Biochemist: The target is an Fe-S oxidoreductase from Actinomycetes, or possibly one domain of it: MRSRTARTAEERALERLEDLYAELPTLSCLGLCEKSCHQHIDASALERRRLLAKGVDLDAPTPDGACPALSRTFGAGRCSVHAIRPTICRLWGVSAAMPCEHGCVPDGGRVSDAQAMRWMLTSYDIGGHADTSPDVRALLEQCLADEHASALLSRYLRGDRSITAQLRDRILQLRVGPPHPS

The starting binder is a nanobody: QVQLQESGGGLVQPGGSLRLSCAASGFIFILSPMSWVRQAPGEGREWVSGINVVGGSTDYADSVKGRFTIARDNVKNTLYLLMDSLKSDDTAVYYCAKGPRVFGTTGREEIESWGQGTQVTVSS

Backbone model:
Amino acid sequence: MRSRTARTAEERALERLEDLYAELPTLSCLGLCEKSCHQHIDASALERRRLLAKGVDLDAPTPDGACPALSRTFGAGRCSVHAIRPTICRLWGVSAAMPCEHGCVPDGGRVSDAQAMRWMLTSYDIGGHADTSPDVRALLEQCLADEHASALLSRYLRGDRSITAQLRDRILQLRVGPPHPS
Amino acid sequence: QVQLQESGGGLVQPGGSLRLSCAASGFIFILSPMSWVRQAPGEGREWVSGINVVGGSTDYADSVKGRFTIARDNVKNTLYLLMDSLKSDDTAVYYCAKGPRVFGTTGREEIESWGQGTQVTVSS
Repeated sequence: MRSRTARTAEERALERLEDLYAELPTLSCLGLCEKSCHQHIDASALERRRLLAKGVDLDAPTPDGACPALSRTFGAGRCSVHAIRPTICRLWGVSAAMPCEHGCVPDGGRVSDAQAMRWMLTSYDIGGHADTSPDVRALLEQCLADEHASALLSRYLRGDRSITAQLRDRILQLRVGPPHPS
Repeated sequence: QVQLQESGGGLVQPGGSLRLSCAASGFIFILSPMSWVRQAPGEGREWVSGINVVGGSTDYADSVKGRFTIARDNVKNTLYLLMDSLKSDDTAVYYCAKGPRVFGTTGREEIESWGQGTQVTVSS
């Protein structure tokens, strides 16, 4: 009787990452949108390793600041690693705070900004990240757990600055943060 | 209204060190991606370093990687740039900059606001 080979921690993390991707709403996006690729792409350590294995180093400089995966083989820009793109690249158009510049939305409609943030945090929990800011993570979780703060945060993320004082005050009410080390 | 006030610049010899500070107010600092941008005389602005909100990632231009360190203090609402092994090519006005979005940016692509700048001069 042959024993089964146990899966490694990385193999389990890859499976969890694919399960996360399967949860995300699907857009009819073929990687043809260049504008969202003209910025730094943040990704978990696991996602960076997957891309590097395909020859894409997200930290590599490019002459125009575009993502290193943007390929112009036939004149129009396309993502050379679209099938394994990181979580952040799968969220453009999915929530109101991350609009697709072409107006694309999922067939089932947009999800809340809170849910999109939760998926980003989940991707970092699965794939790891260098030195995350624990105070930023704690703030986001508190905002997501409080309906009023979540609504203010969603407005803030969409560019509404009229509620900045309200959001700041609500954040202070929710914080369990450390004493100020003056 | 967003206010960004840089300080800590000065005259330093090659190989020296400086720490730049940026006091921020008028926005929610902890929810803002932040960066440092510099401009040498007669040159365009060059993005130097950025730090995002979610995940806390840092990023650096190749010209400064390994020598500069970006940091943020979300309690004091202050951004820092620790500059080591300074070279004459680092002579520039350094600006603290705020990006417009929470997700997926270190301010490399878009800058919403920036400060008045602080002069760093590295002289032989």

What is the site like?

Structural biologist: It combines largely hydrophobic helices, carrying M117, M120 and Y156, with a polar loop from Q39 to S44. Numbering is sequential along each chain, with no antibody scheme. All structures and binding effects here are computed, not measured.

Biochemist: What does V102P in the binder's CDR3 do to binding?

Structural biologist: It strengthens predicted binding and is kept. Valine rests against target L157, while proline touches both L157 and M117. Its ring may also steady the loop. Elsewhere, binder I28 gains a backbone hydrogen bond to target Y156.

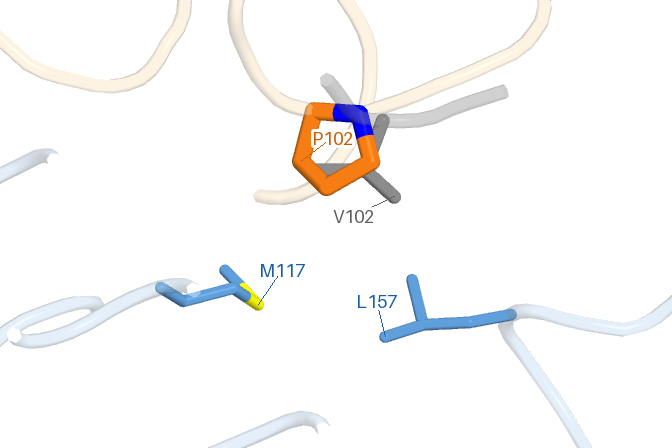
V102P, with the old side chain gray, the new one orange, and target M117 and L157 blue. Dashes in these pictures mark polar contacts in a single prediction; the description keeps to bonds found in a majority of the models.

Biochemist: Which way does affinity move with N52G in CDR2?

Structural biologist: Upward, in the prediction, so this change also carries forward. Asparagine hydrogen-bonds to target D42, whereas glycine has no lasting contact. The contacts don't explain the gain, though glycine may let the loop settle more comfortably.

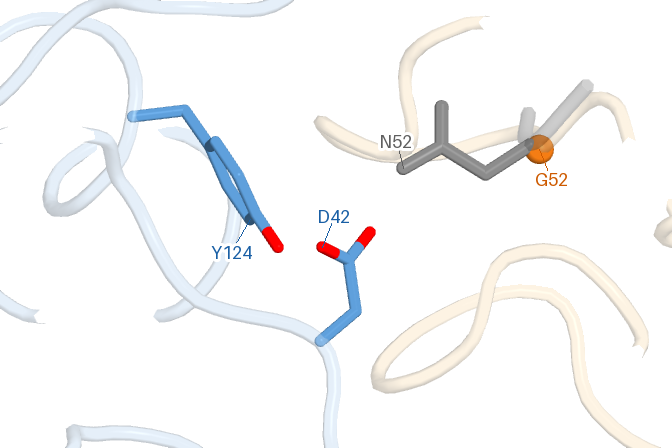
N52G beside target D42 and Y124.

Biochemist: If we make G55Y in CDR2, do we lose affinity?

Structural biologist: Yes, predicted affinity falls sharply, so glycine stays. Tyrosine retains the backbone hydrogen bond to target T132 and adds packing against Y124 and H129. However, binder I30 loses target D135 and I171, so accommodating the ring here may come at CDR1's expense.

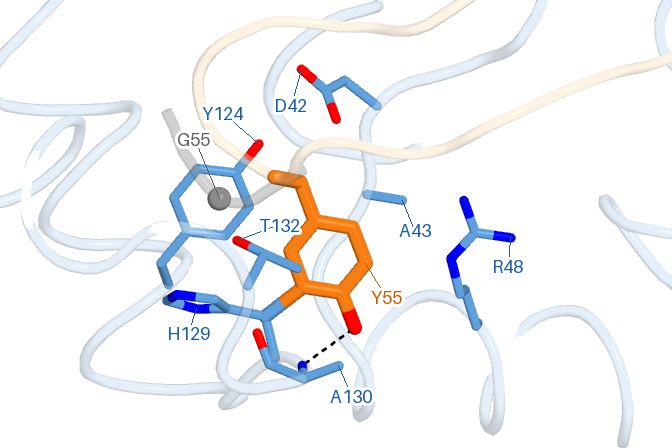
G55Y with target Y124, H129 and T132.

Biochemist: Is the I30F variant a poorer binder than the best design so far?

Structural biologist: Yes, it is predicted to be poorer and is set aside. In CDR1, isoleucine lies against target D135, V136 and I171, and phenylalanine trades D135 for L140. Binder P102 also loses target M117, which suggests that the larger side chain disturbs the fit beyond its own loop.

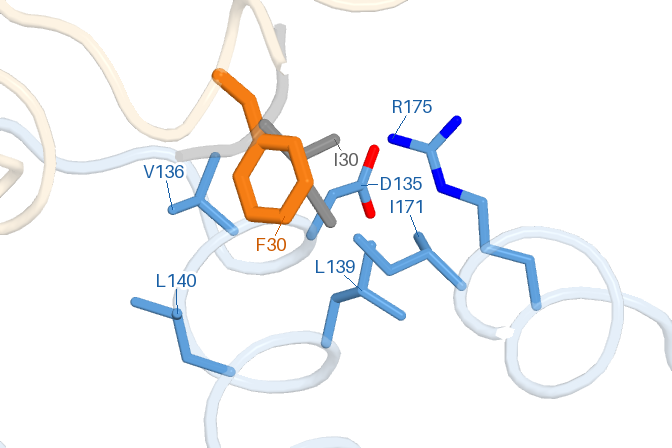
I30F among target D135, V136, L140 and I171.

Biochemist: What does I28V in CDR1 do to binding?

Structural biologist: It weakens modelled binding. Isoleucine fits against target Y156, T164, L167 and I171. Valine keeps Y156 and L167 and picks up R168, but gives up the others and the backbone hydrogen bond to Y156. Isoleucine's extra carbon probably fills this patch better.

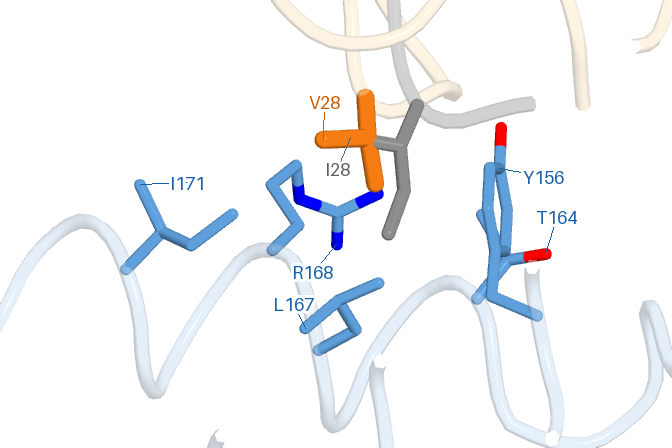
I28V with target Y156, T164, L167, R168 and I171.

Biochemist: Which way does affinity move with L31H/R101K/E110D?

Structural biologist: Steeply downward, by prediction, with no reliable placement of the binder. Beforehand, CDR1's L31 touches target L139 and Y156, CDR3's R101 hydrogen-bonds to target Q39, and binder E110 has no stable partner. Polar histidine may suit the hydrophobic patch poorly, but no change is isolated.

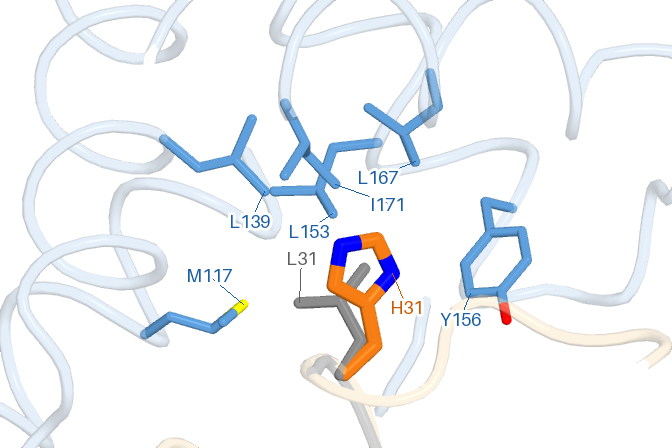
L31H laid onto the earlier design's pose, near target L139, L153 and Y156.

Biochemist: If we make T105L in CDR3, do we lose affinity?

Structural biologist: Yes, computed affinity drops a long way. Threonine only grazes target H40 and D42, and the variant has no trustworthy pose, so contacts explain little. A larger, greasy side chain may fit badly beside this polar loop.

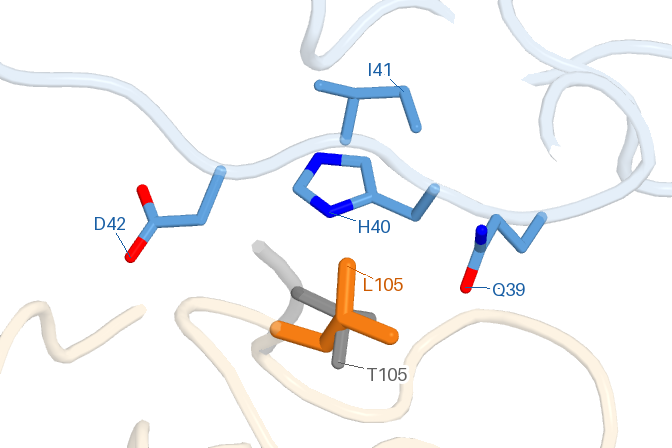
T105L beside target Q39, H40, I41 and D42.

Biochemist: Is R108V in CDR3 a poorer binder than the best design so far?

Structural biologist: Yes, it is predicted to be far poorer. Arginine leans on target H40, and with valine the binder's position becomes uncertain. A short, branched side chain presumably cannot replace arginine's reach or charge.

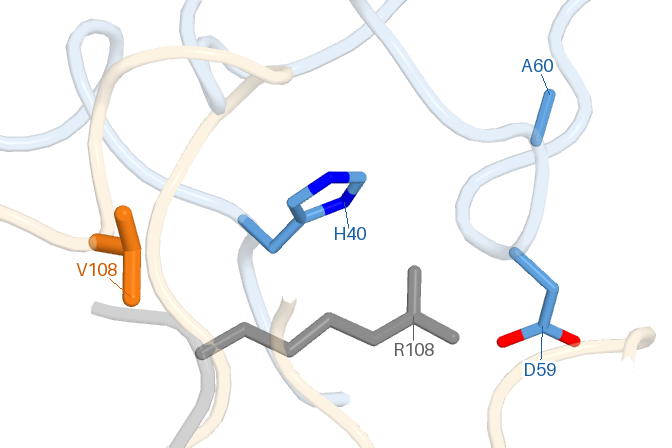
R108V laid onto the earlier design's pose, near target H40, D59 and A60.

Biochemist: What does V54I/R101S/E109G do to binding?

Structural biologist: It greatly weakens predicted binding. In CDR2, valine touches target M120 and L121, but isoleucine keeps only L121. In CDR3, R101's hydrogen bond and E109's packing, both with target Q39, disappear. Releasing that loop may matter, although the changes cannot be judged separately.

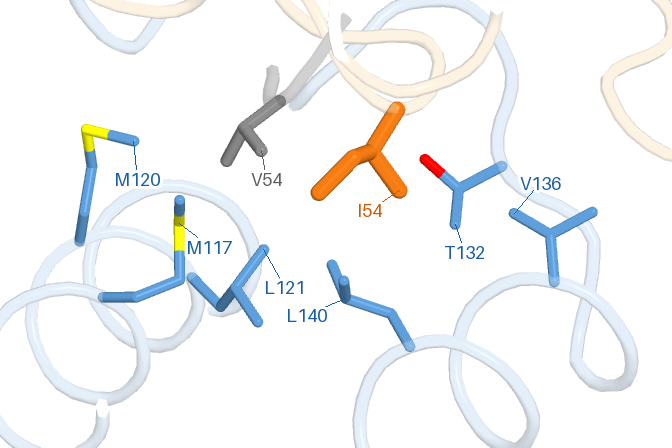
V54I near target M120 and L121.

Biochemist: Which way does affinity move with R108H?

Structural biologist: Far downward, as modelled. Arginine's packing against target H40 gives way to a complex with no dependable arrangement. Like valine, histidine is shorter, and it is mostly uncharged, so length or charge again seems important.

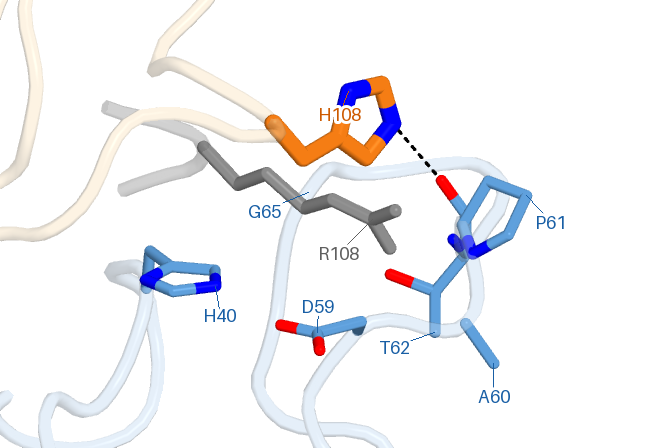
R108H with target H40, D59 and G65.

Biochemist: If we make V53H/R101S/G104M, do we lose affinity?

Structural biologist: Yes, a large loss is predicted, and the binder shifts. In CDR2, H53 keeps valine's contact with target V136 and adds a hydrogen bond to the D131 backbone. But S101 loses the bond to target Q39, and M104 merely brushes target Q39 and I88, where glycine bonds backbone to backbone with D42. Those lost bonds may outweigh the new one, with no single change clearly responsible.

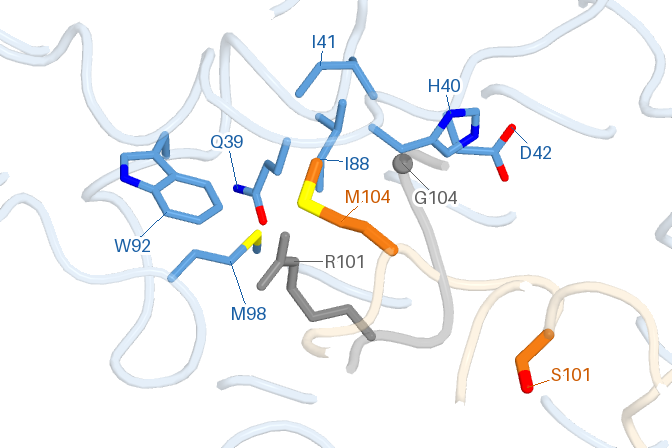
G104M and R101S with target Q39, D42 and I88.

Biochemist: Is I30R/R101H/F103R a poorer binder than the best design so far?

Structural biologist: Yes, much poorer in the prediction, with no convincing pose. Before the change, CDR3's F103 nestles among target I88, M98, M117 and M120, binder I30 meets target D135, V136 and I171, and binder R101 bonds to target Q39. Burying charges in those largely nonpolar patches is probably costly, but each change's share is unknown.

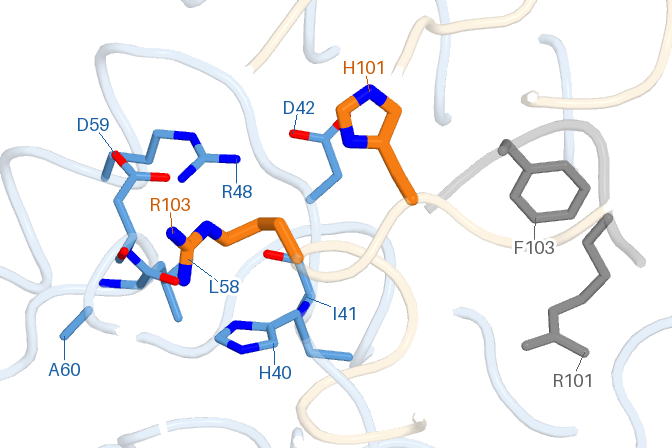
F103R and R101H laid onto the earlier design's pose, with target H40, D42 and R48.

Biochemist: What does G55M do to binding?

Structural biologist: It weakens computed binding severely. Methionine lies against target D42, Y124 and H129, and the backbone hydrogen bond moves from target T132 to H129. The pose shifts, and binder I30 again loses target D135 and I171. As with tyrosine, adding bulk here alone seems to unsettle CDR1.

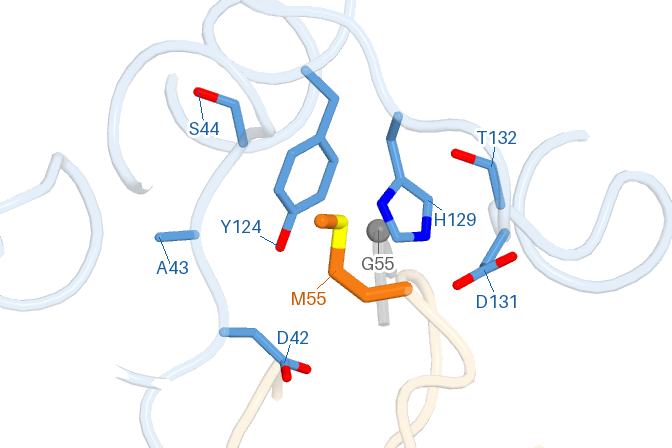
G55M with target D42, Y124, H129 and T132.

Biochemist: Which way does affinity move with F27L in CDR1?

Structural biologist: Downward, according to the prediction. Phenylalanine only skims target Y156, and leucine is similarly loose against T164 and R168. Yet binder I28 loses its hydrogen bond to target Y156 and its contact with I171, so the ring may help position its neighbour.

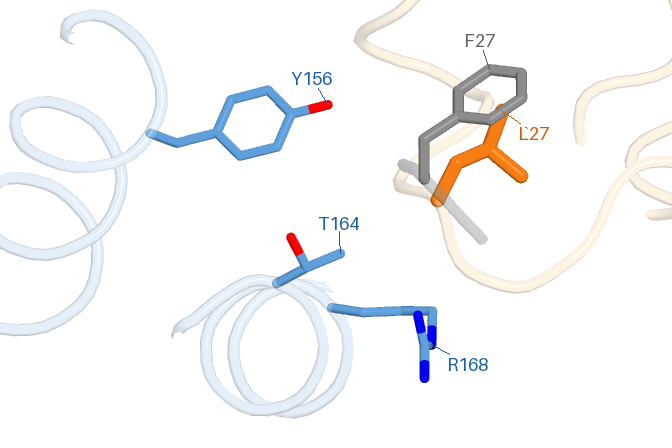
F27L near target Y156, T164 and R168.

Biochemist: If we make I30F/V53S/G55Y, do we lose affinity?

Structural biologist: No, we gain predicted affinity, and this becomes the best design so far. The binder shifts, and F30 meets target L139 and L140 instead of D135, V136 and I171. S53 exchanges valine's packing against target V136 for backbone hydrogen bonds to D42 and S133.

Where glycine bonds to target T132, Y55 now packs against target D42, A43, S44, M120 and Y124. It also hydrogen-bonds to S123 and, through its backbone, to D42 and A130. A ring with a hydroxyl suits such a mixed surface.

Since I30F and G55Y each do worse alone, the changes appear to depend on one another. Serine may permit a pose that accommodates both rings, but V53S is not tested by itself.

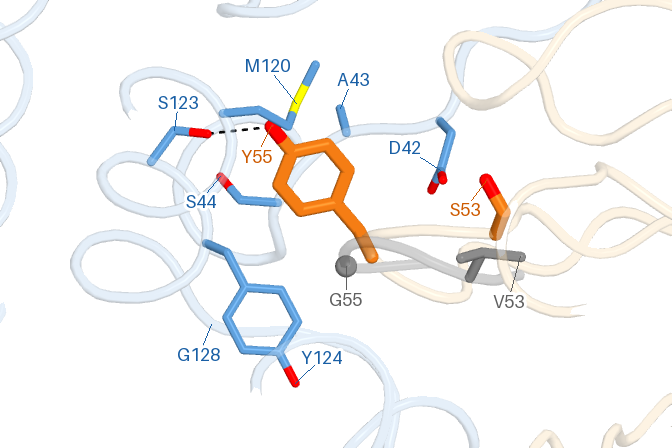
G55Y and V53S with target D42, M120, S123 and Y124.

Biochemist: Is P100K in CDR3 a poorer binder than that design?

Structural biologist: Yes, it is expected to be far poorer. Proline scarcely reaches target R161, and lysine finds no steady partner. Binder T106 loses its packing against target D42, suggesting that proline matters mainly by shaping CDR3.

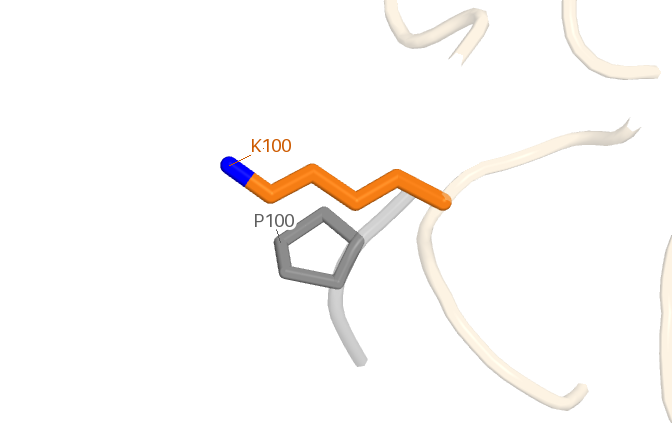
P100K, with no target residue close enough to be drawn.

Biochemist: What does D59I/R108Y/E110L do to binding?

Structural biologist: It weakens predicted binding and moves the pose. The binder's D59, in CDR2, hydrogen-bonds to target H40, whereas isoleucine rests against the target's own D59. Y108 loses arginine's contacts with target H40 and G65, while L110 reaches target Q39, which glutamate does not hold. Letting go of H40 is a plausible cause, though these changes act together.

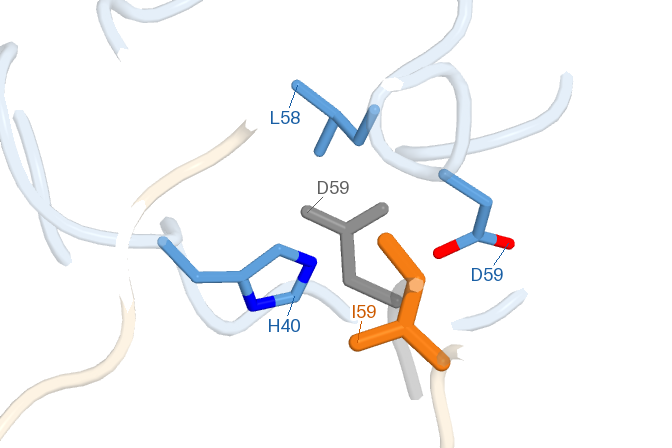
Binder D59I with target H40, L58 and D59.

Biochemist: Which design comes out best overall?

Structural biologist: The one carrying I30F/N52G/V53S/G55Y/V102P. It is predicted to bind far better than the start, with a confidently modelled interface: QVQLQESGGGLVQPGGSLRLSCAASGFIFFLSPMSWVRQAPGEGREWVSGIGSVYGSTDYADSVKGRFTIARDNVKNTLYLLMDSLKSDDTAVYYCAKGPRPFGTTGREEIESWGQGTQVTVSS

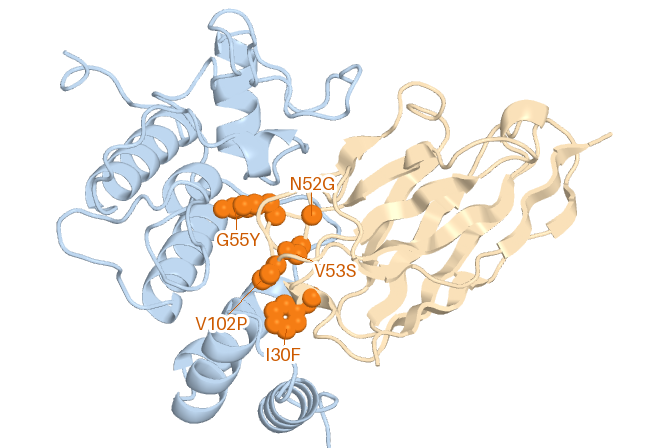
The final complex, with the target pale blue, the binder pale orange, and side chains that differ from the start as orange spheres.

Biochemist: So what does this target want from a binder?

Structural biologist: The predictions favor hydrophobic side chains against its helices: binder I28 and L31 around target Y156, F30 against target L139 and L140, P102 on target L157, and F103 in the methionine-rich patch. Along the polar loop they favor hydrogen bonds, with target D42 held by binder S53, V54, Y55, S57 and G104, largely through their backbones. Target H40 is held by binder D59, T106 and the long R108.

In the binder, they also favor glycine at 52, keeping F27 and P100 as likely loop supports, and taking F30, S53 and Y55 as a set. They argue against adding bulk at 30 or 55 alone, shortening I28 or R108, placing leucine at 105 and, more tentatively, putting polar or charged side chains into the hydrophobic patches.